Interviewer: The target is a DUF1987 domain-containing protein from Pseudomonas: MDNFYIDATATSPEVDFRFDQHLLSIKGESYPENAAAFYAPIVQQLRGFLESCKEVRITTNIALAYFNSSSTKMLFSIFDALDRSAQAGNHIEVNWYHDEEDETIFEFGEELKADFTSIIFNDHPITT

The starting binder is a nanobody: QVQLVESGGGLVQAGGSLRLSCAASRREPSDYTMAWFRQAPGKEREFVAKIIWAFDLKTYGDSVKGRFTISRDKGKNTVYLQMDSLKPEDTAVYYCAAVELGSSRDARKIKYYWGQGTQVTVSS

Folding the sequences together gives this model.
């Protein structure tokens, strides 16, 4: 499966899925006008890759300084796909990066951790 | 509320360079994303670059990638746009913007605060 890359825009994050390295990344800010349209190919690529994975280790790095409510729904879809893959026997590690002073992003990460219990969720507060 | 003042515009020959500055009136790293936009006569305002301080992430519009560099002075409320390999098509009024983003759980709308703009003219 070919690696999948989307360049960041004014309102949407960089997506860098290095499937050959089992290294997934979403970085930036997310407030696209149509979150479903932006994330649909991303979720489709992710699901296709994860379906091909058998007892492998996958690292996902998520560094979103901001995301709106419609992007929140799409993040749940991404985490659901990751969690199902973990339940299927893959080692899924998620690194959740946030400004140490951003309690809202931290608290959302805690909700994801609580909802998706088969992944290994690592919280990464950073100093700016 | 935030006040933005651009400087550094001017006239330059094609292939030349300019450095724009934007000073903000209050502390910004956690409150605003800082960005540059431009508007040529008869055209819509176009995204040029933004900087996400928390992750040292920089985003560029397609027309300026590889030629423009956004940066921020650590400890100051100042953002810079280094413009290299300038083309006549880069001629525009350049605007600094502070983008106020609400909480991810809040229904607040995204607000843009604009500077007055600085003219950049690239002659052939």
């Amino acid at each position: 499966m070919d690696n999948f890359y989307i360049d960041a825009t004014a309102t949407s994050p960089e997506v860098d899925f290095r499937f050959d390295q089992h290294l997934l990344s979403i970085k930036g800010e997310s407030y696209p006008e149509n979150a479903a349209a932006f994330y649909a190919p991303i979720v489709q690529q992710l699901r296709g890759f994860l379906e091909s994975c058998k007892e492998v280790r996958i690292t996902t790095n998520i560094a979103l300084a901001y995301f709106n409510s419609s992007s929140t729904k799409m993040l749940f879809s991404i985490f659901d796909a990751l969690d199902r893959s973990a339940q299927a026997g893959n080692h899924i590690e998620v690194n959740w990066y946030h400004d140490e002073e951003d309690e809202t992003i931290f608290e959302f990460g805690e909700e994801l951790k609580a909802d998706f219990t088969s992944i290994i969720f690592n919280d990464h507060p950073i100093t700016t | 509320q935030v006040q933005l003042v651009e400087s550094g515009g001017g006239l330059v020959q094609a292939g030349g360079s300019l450095r724009l500055s934007c000073a903000a009136s209050r502390r910004e790293p956690s409150d605003y994303t800082m960005a540059w936009f431009r508007q040529a006569p008869g055209k819509e305002r176009e995204f040029v670059a933004k900087i996400i301080w928390a992750f040292d992430l920089k985003t560029y519009g397609d027309s300026v990638k590889g030629r423009f560099t956004i940066s921020r002075d650590k400890g100051k409320n100042t953002v810079y746009l280094q413009m290299d390999s300038l083309k006549p098509e880069d001629t525009a009024v350049y605007y600094c913007a502070a983008v106020e983003l609400g909480s991810s759980r809040d229904a607040r709308k995204i607000k843009y605060y604009w500077g007055q703009g600085t003219q950049v003219t690239v002659s052939s």

How does it sit?

Designer: Binder Thr33, Lys50 and Ile52 surround target Glu29, while binder Phe55 lies against target Ala63, Leu64, Ala65, Tyr97, His98 and Ile126. CDR3 reaches target Tyr31, Tyr66, Phe67 and Glu111. Numbering is sequential along each chain, not an antibody scheme. All structures and binding changes here are computed, not measured. Each mutant is built on and compared with the reference, the best design so far.

Interviewer: What do p.Ile52Ser and p.Ala54His do in CDR2?

Designer: Predicted affinity is far lower. Ile52 rests on target Gly28 and Glu29, whereas serine only grazes the surface. His54 meets target Asp99, but that apparently cannot replace the lost packing.

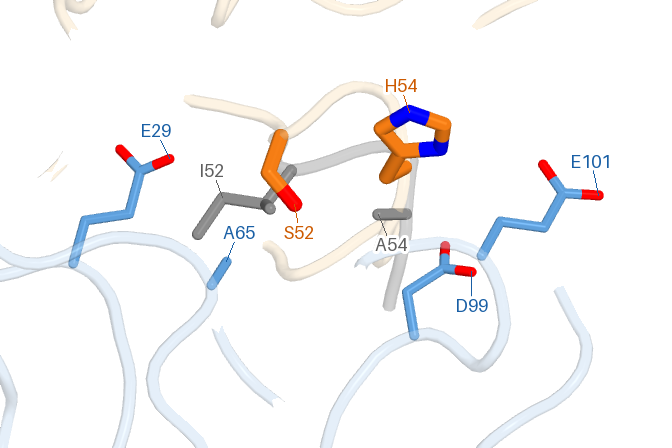
The p.Ile52Ser and p.Ala54His swaps near target Glu29 and Asp99, with old side chains gray, new ones orange and target residues blue. Dashes in these pictures mark polar contacts in a single prediction; the description keeps to bonds found in a majority of the models.

Interviewer: And p.Lys50Asn with p.Leu101Met?

Designer: The pair is computed to be strongly unfavorable. Lys50 forms a salt bridge with target Glu29 and a hydrogen bond to the target's Ala10 backbone, while Leu101 touches target Tyr31 and Tyr66. Losing the charge may matter, but the mutant cannot be placed reliably.

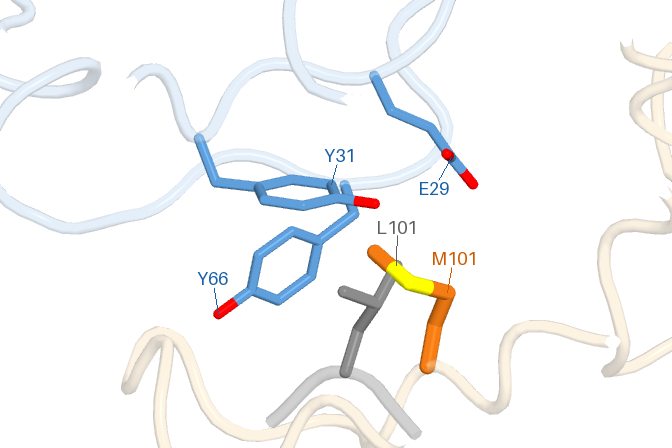
The p.Leu101Met swap near target Glu29, Tyr31 and Tyr66.

Interviewer: What about p.Asp106Tyr in CDR3?

Designer: It is predicted to be harmful. Aspartate has no steady partner, and tyrosine merely brushes target Thr72 and Glu111. Binder Ser104 loses target Phe67 and binder Leu101 loses target Tyr31, suggesting a disturbed loop.

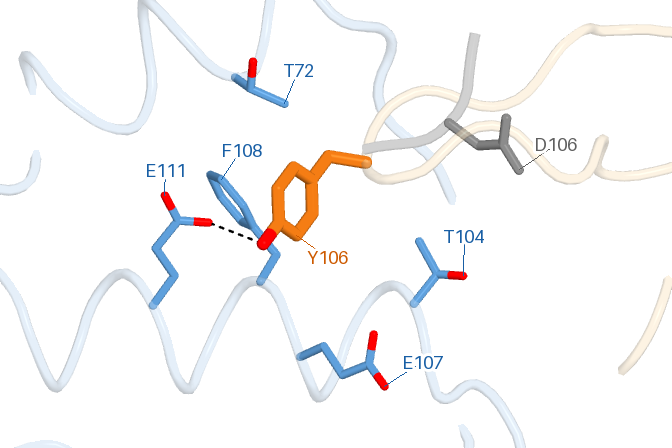
The p.Asp106Tyr swap near target Thr72 and Glu111.

Interviewer: How does p.Phe55Tyr fare?

Designer: Predicted affinity is lower. The ring keeps most partners but loses target Tyr97, and binder Ser104 loses its hydrogen bond. A hydroxyl may fit poorly in this largely nonpolar patch.

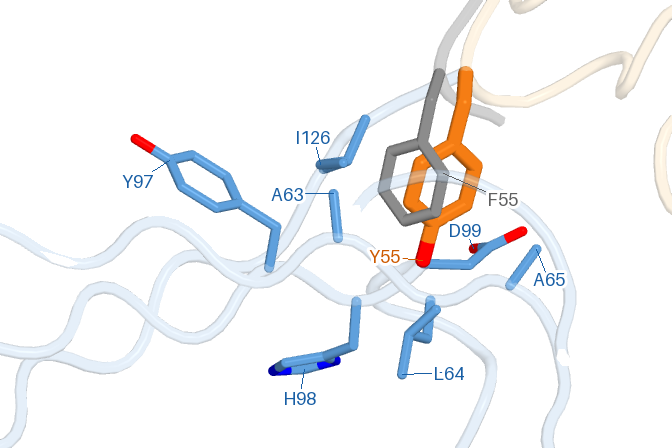
The p.Phe55Tyr swap near target Leu64, Tyr97 and Ile126.

Interviewer: And p.Thr33Tyr with p.Ala54Ser?

Designer: Together they are predicted to be very harmful. Thr33, in CDR1, hydrogen-bonds to target Glu29, while Ala54 hardly reaches the target. Tyrosine might crowd the glutamate, though the mutant's position is too uncertain to tell.

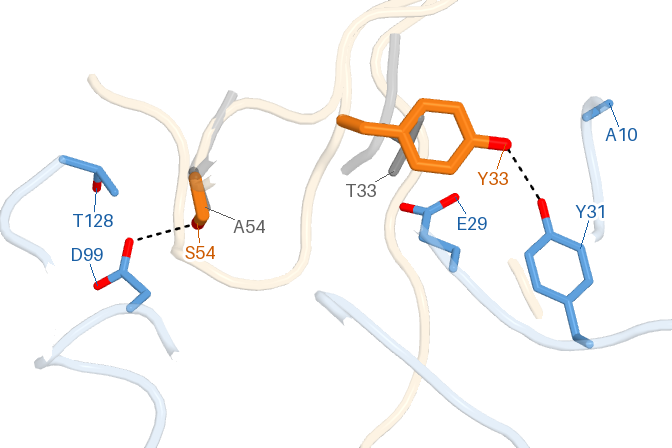
The p.Thr33Tyr and p.Ala54Ser swaps near target Glu29 and Asp99.

Interviewer: What if p.Phe55Tyr comes with p.Arg105Trp?

Designer: That is computed to be unfavorable. Tyr55 now hydrogen-bonds to the backbone of target Tyr97 but leaves target Ala63. In CDR3, Trp105 trades a salt bridge with target Glu111 for packing against target Phe67, Thr104 and Phe108, and binder Ser104 loses its hold. The gains seem not to cover the losses.

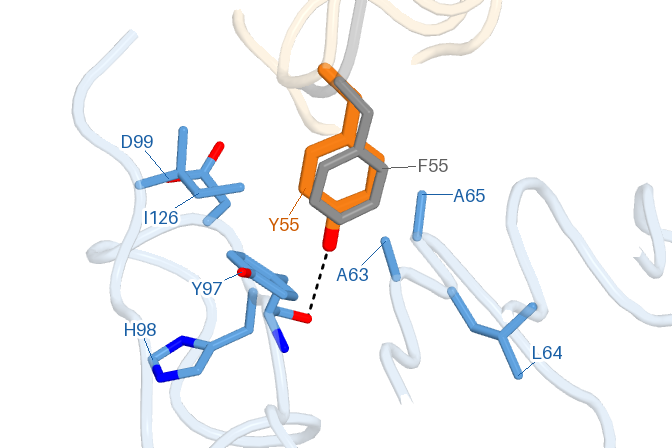
The p.Phe55Tyr swap near target Ala63, Tyr97 and His98.

Interviewer: And p.Phe55Val with p.Gly102Ile?

Designer: Predicted affinity is much lower, and no dependable arrangement emerges. Valine probably cannot span the patch the ring covers. Isoleucine may also strain CDR3, where Gly102 skims target Tyr66.

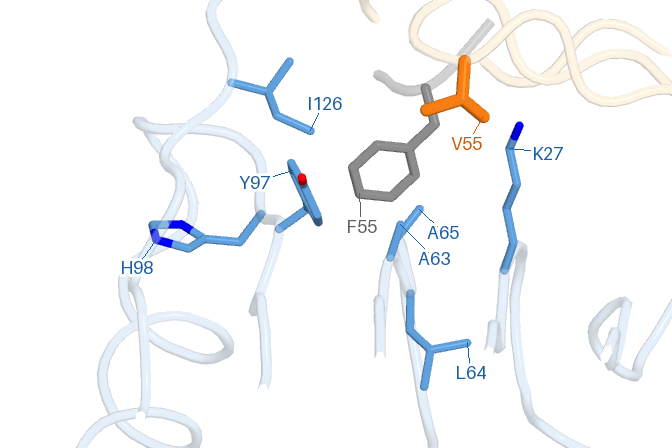
The p.Phe55Val swap near target Leu64, Tyr97 and Ile126.

Interviewer: What about p.Leu57Phe with p.Ser103Arg?

Designer: The pair is predicted to be helpful, and both swaps enter the reference. In CDR2, Leu57 leans only on target Lys27, while the broader ring also covers target Ala8, Glu14 and Gly28. In CDR3, a scarcely engaged serine gives way to an arginine that pairs with target Asp102 and hydrogen-bonds through its backbone to target Thr104. Either swap could carry the gain.

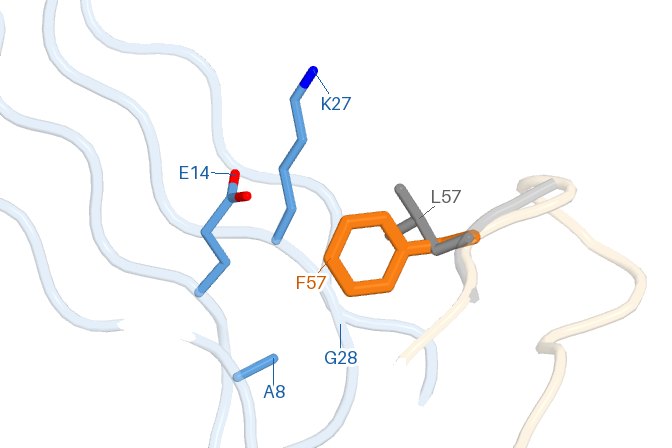
The p.Leu57Phe swap near target Ala8, Glu14, Lys27 and Gly28.

Interviewer: What does p.Val99Gly do?

Designer: It is computed to be unfavorable. Neither residue steadily touches the target, yet binder Thr33 and Leu101 both lose target Glu29, even as binder Arg108 gains a salt bridge to target Asp102. Valine may support the shape of CDR3.

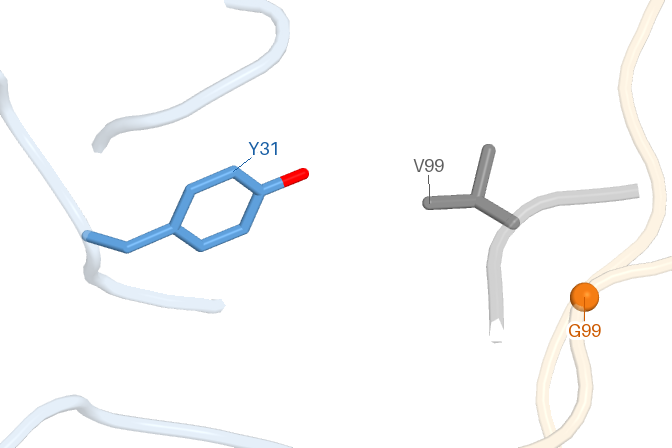
The p.Val99Gly swap near target Tyr31.

Interviewer: And p.Lys50Tyr with p.Arg103His?

Designer: This mutant's predicted affinity is far lower. Its contacts cannot be modelled with confidence, but it removes the positive partners of target Glu29 and Asp102, a plausible cost on an acidic surface.

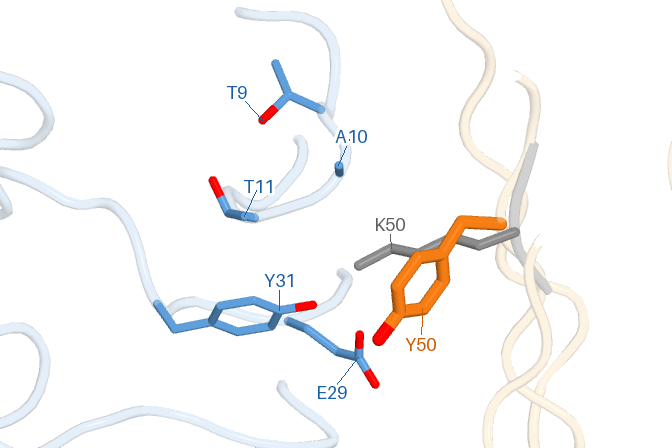
The p.Lys50Tyr swap, overlaid on the reference pose, near target Ala10 and Glu29.

Interviewer: How about p.Leu101Tyr?

Designer: Predicted affinity is about the same, so leucine stays. Tyrosine adds a hydrogen bond to target Glu29 and touches target Ala65 but gives up target Tyr31, perhaps an even trade.

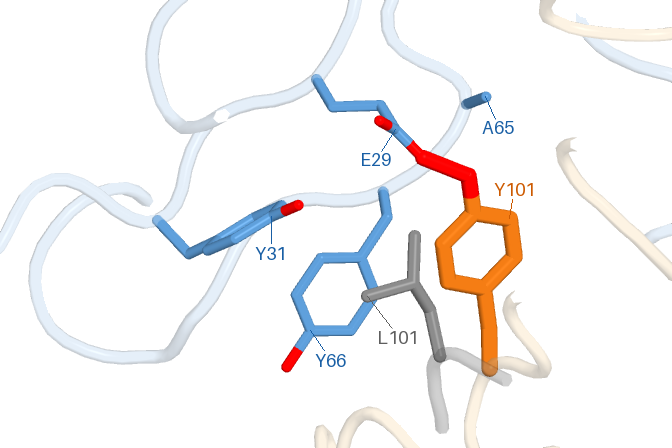
The p.Leu101Tyr swap near target Glu29, Tyr31 and Ala65.

Interviewer: And p.Thr33Gln with p.Arg103Leu?

Designer: They are computed to be highly unfavorable. Gln33 still touches target Glu29 but lacks threonine's hydrogen bond, and Leu103 loses arginine's links to target Asp102 and Thr104. Both polar losses may contribute.

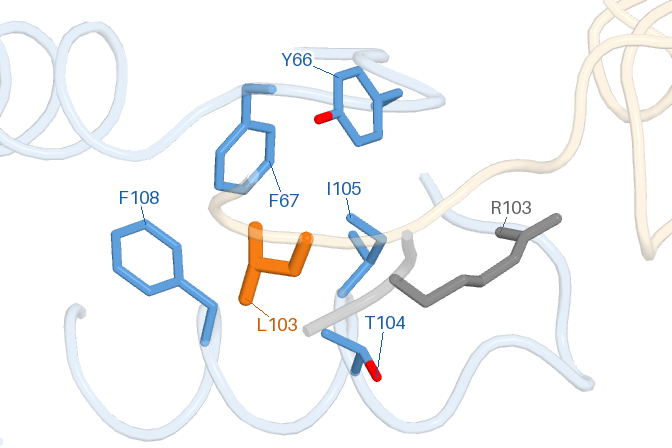
The p.Arg103Leu swap near target Tyr66 and Thr104.

Interviewer: What about p.Leu101Met alone?

Designer: It is predicted to be harmless but no improvement, so the reference stands. Methionine, similarly nonpolar, keeps target Tyr31 and Tyr66 while leaving target Glu29. That points to p.Lys50Asn as the likelier problem in the earlier pair, although the reference has since changed.

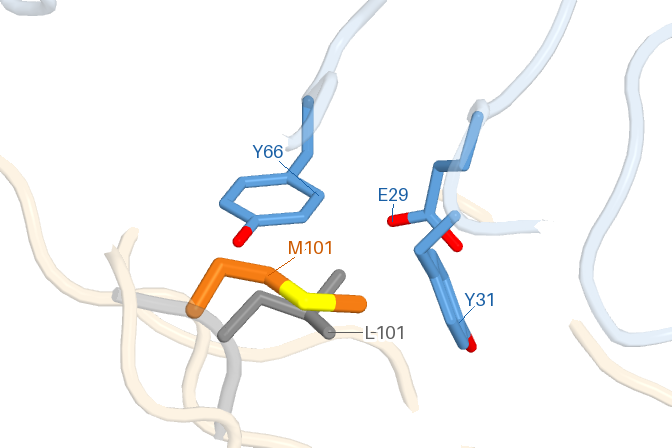
The p.Leu101Met swap beside target Glu29, Tyr31 and Tyr66.

Interviewer: And p.Phe57Val with p.Arg105Gln?

Designer: Predicted affinity is much lower. Of the ring's partners, Val57 keeps only target Lys27. Gln105 leaves target Phe108 and Glu111 for target Tyr66 and Asn68. Reduced packing and the missing salt bridge are both possible causes.

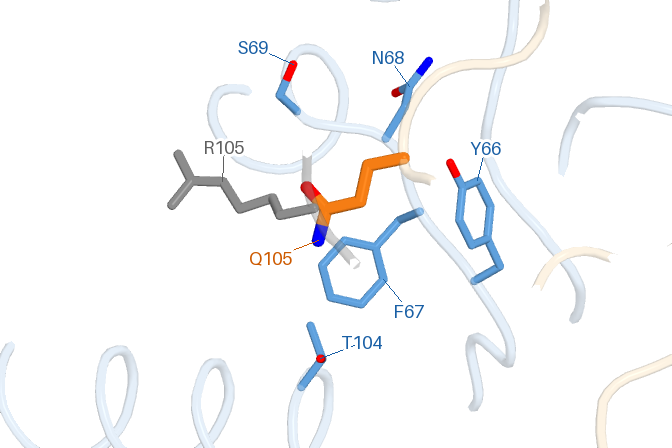
The p.Arg105Gln swap near target Tyr66 and Asn68.

Interviewer: How does p.Leu101Lys fare?

Designer: Predicted affinity is higher, and this becomes the reference. Lysine gives up target Tyr31, keeps target Tyr66 and turns simple contact with target Glu29 into a salt bridge. Since uncharged tyrosine and methionine change little here, the charge is the likely benefit.

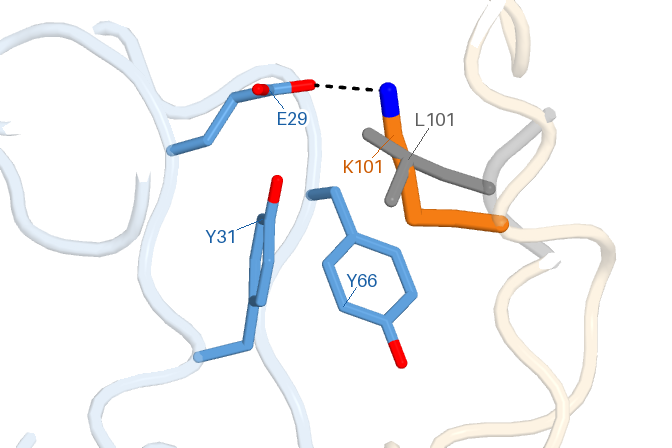
The p.Leu101Lys swap near target Glu29, Tyr31 and Tyr66.

Interviewer: What about p.Phe57Asp with p.Arg105Tyr?

Designer: The combination is predicted to be harmful. Asp57 forms a salt bridge with target Lys27 but loses the ring's other partners. Tyr105 keeps target Phe108 and spreads onto target Phe67, Ser69, Thr72 and Thr104, which may not make up for the missing ring.

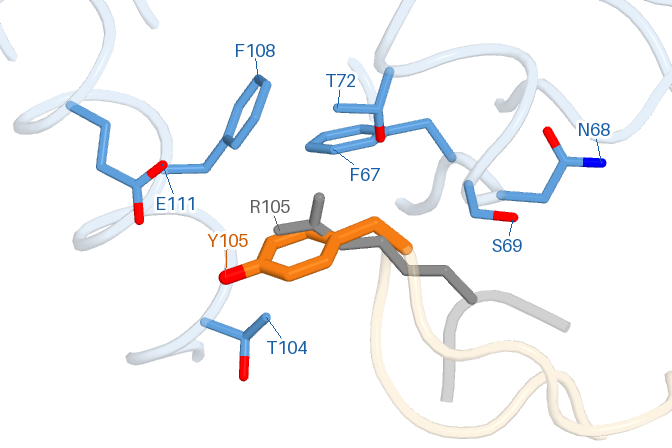
The p.Arg105Tyr swap near target Phe67, Thr104 and Phe108.

Interviewer: And p.Thr59Lys in CDR2?

Designer: It is computed to be strongly unfavorable. Threonine sits against target Ala8 and Thr9. Lysine loses the latter while forming a salt bridge with target Asp7, and binder Asp62 comes close to that same acid. Poorer fit and charge repulsion may outweigh the bridge.

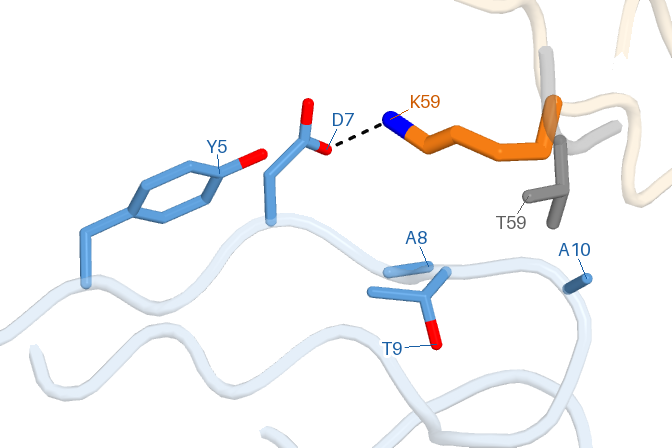
The p.Thr59Lys swap near target Asp7, Ala8 and Thr9.

Interviewer: And p.Thr59Val?

Designer: That swap is computed to be favorable and joins the reference. Valine touches target Ala8 and Thr9 just as threonine does, so the contacts do not explain the gain. A similar shape without the hydroxyl may be easier to bury.

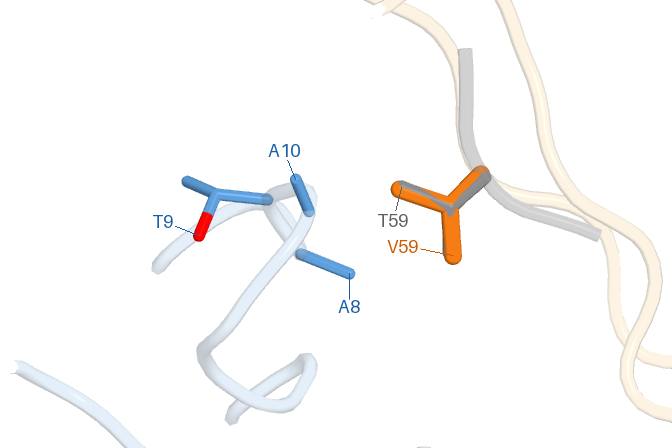
The p.Thr59Val swap near target Ala8, Thr9 and Ala10.

Interviewer: Which design is best overall?

Designer: The one carrying p.Leu57Phe, p.Thr59Val, p.Leu101Lys and p.Ser103Arg, with a confidently modelled interface and far higher predicted affinity than the start: QVQLVESGGGLVQAGGSLRLSCAASRREPSDYTMAWFRQAPGKEREFVAKIIWAFDFKVYGDSVKGRFTISRDKGKNTVYLQMDSLKPEDTAVYYCAAVEKGRSRDARKIKYYWGQGTQVTVSS

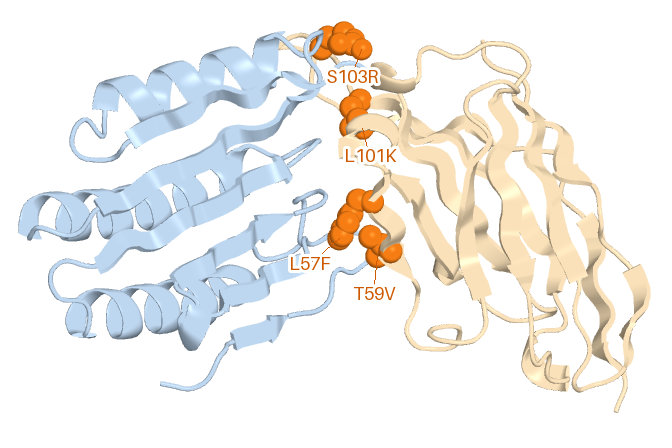
The final complex, with the target pale blue, the binder pale orange and the changed side chains as orange spheres.

Interviewer: What does this target want from a binder?

Designer: The predictions favor surrounding target Glu29 with positive charges at binder positions 50 and 101, a small hydrogen-bonding residue at 33 and nonpolar bulk at 52. Along the binder's CDR2, they favor phenylalanine at 55 and 57 and compact valine at 59. In CDR3 they favor keeping Val99, along with Arg105 facing target Glu111. Binder Phe57 and Arg103 are never changed alone, and the arginine's salt bridge is absent from the final model, so their separate shares remain uncertain.

The predictions argue against a hydroxyl on the binder's ring at 55, lysine at 59, glycine at 99 and tyrosine at 106. Paired swaps also caution against shrinking the CDR2 packing residues or removing the charge at 50. A new salt bridge or extra contact appears useful only if the surrounding fit survives.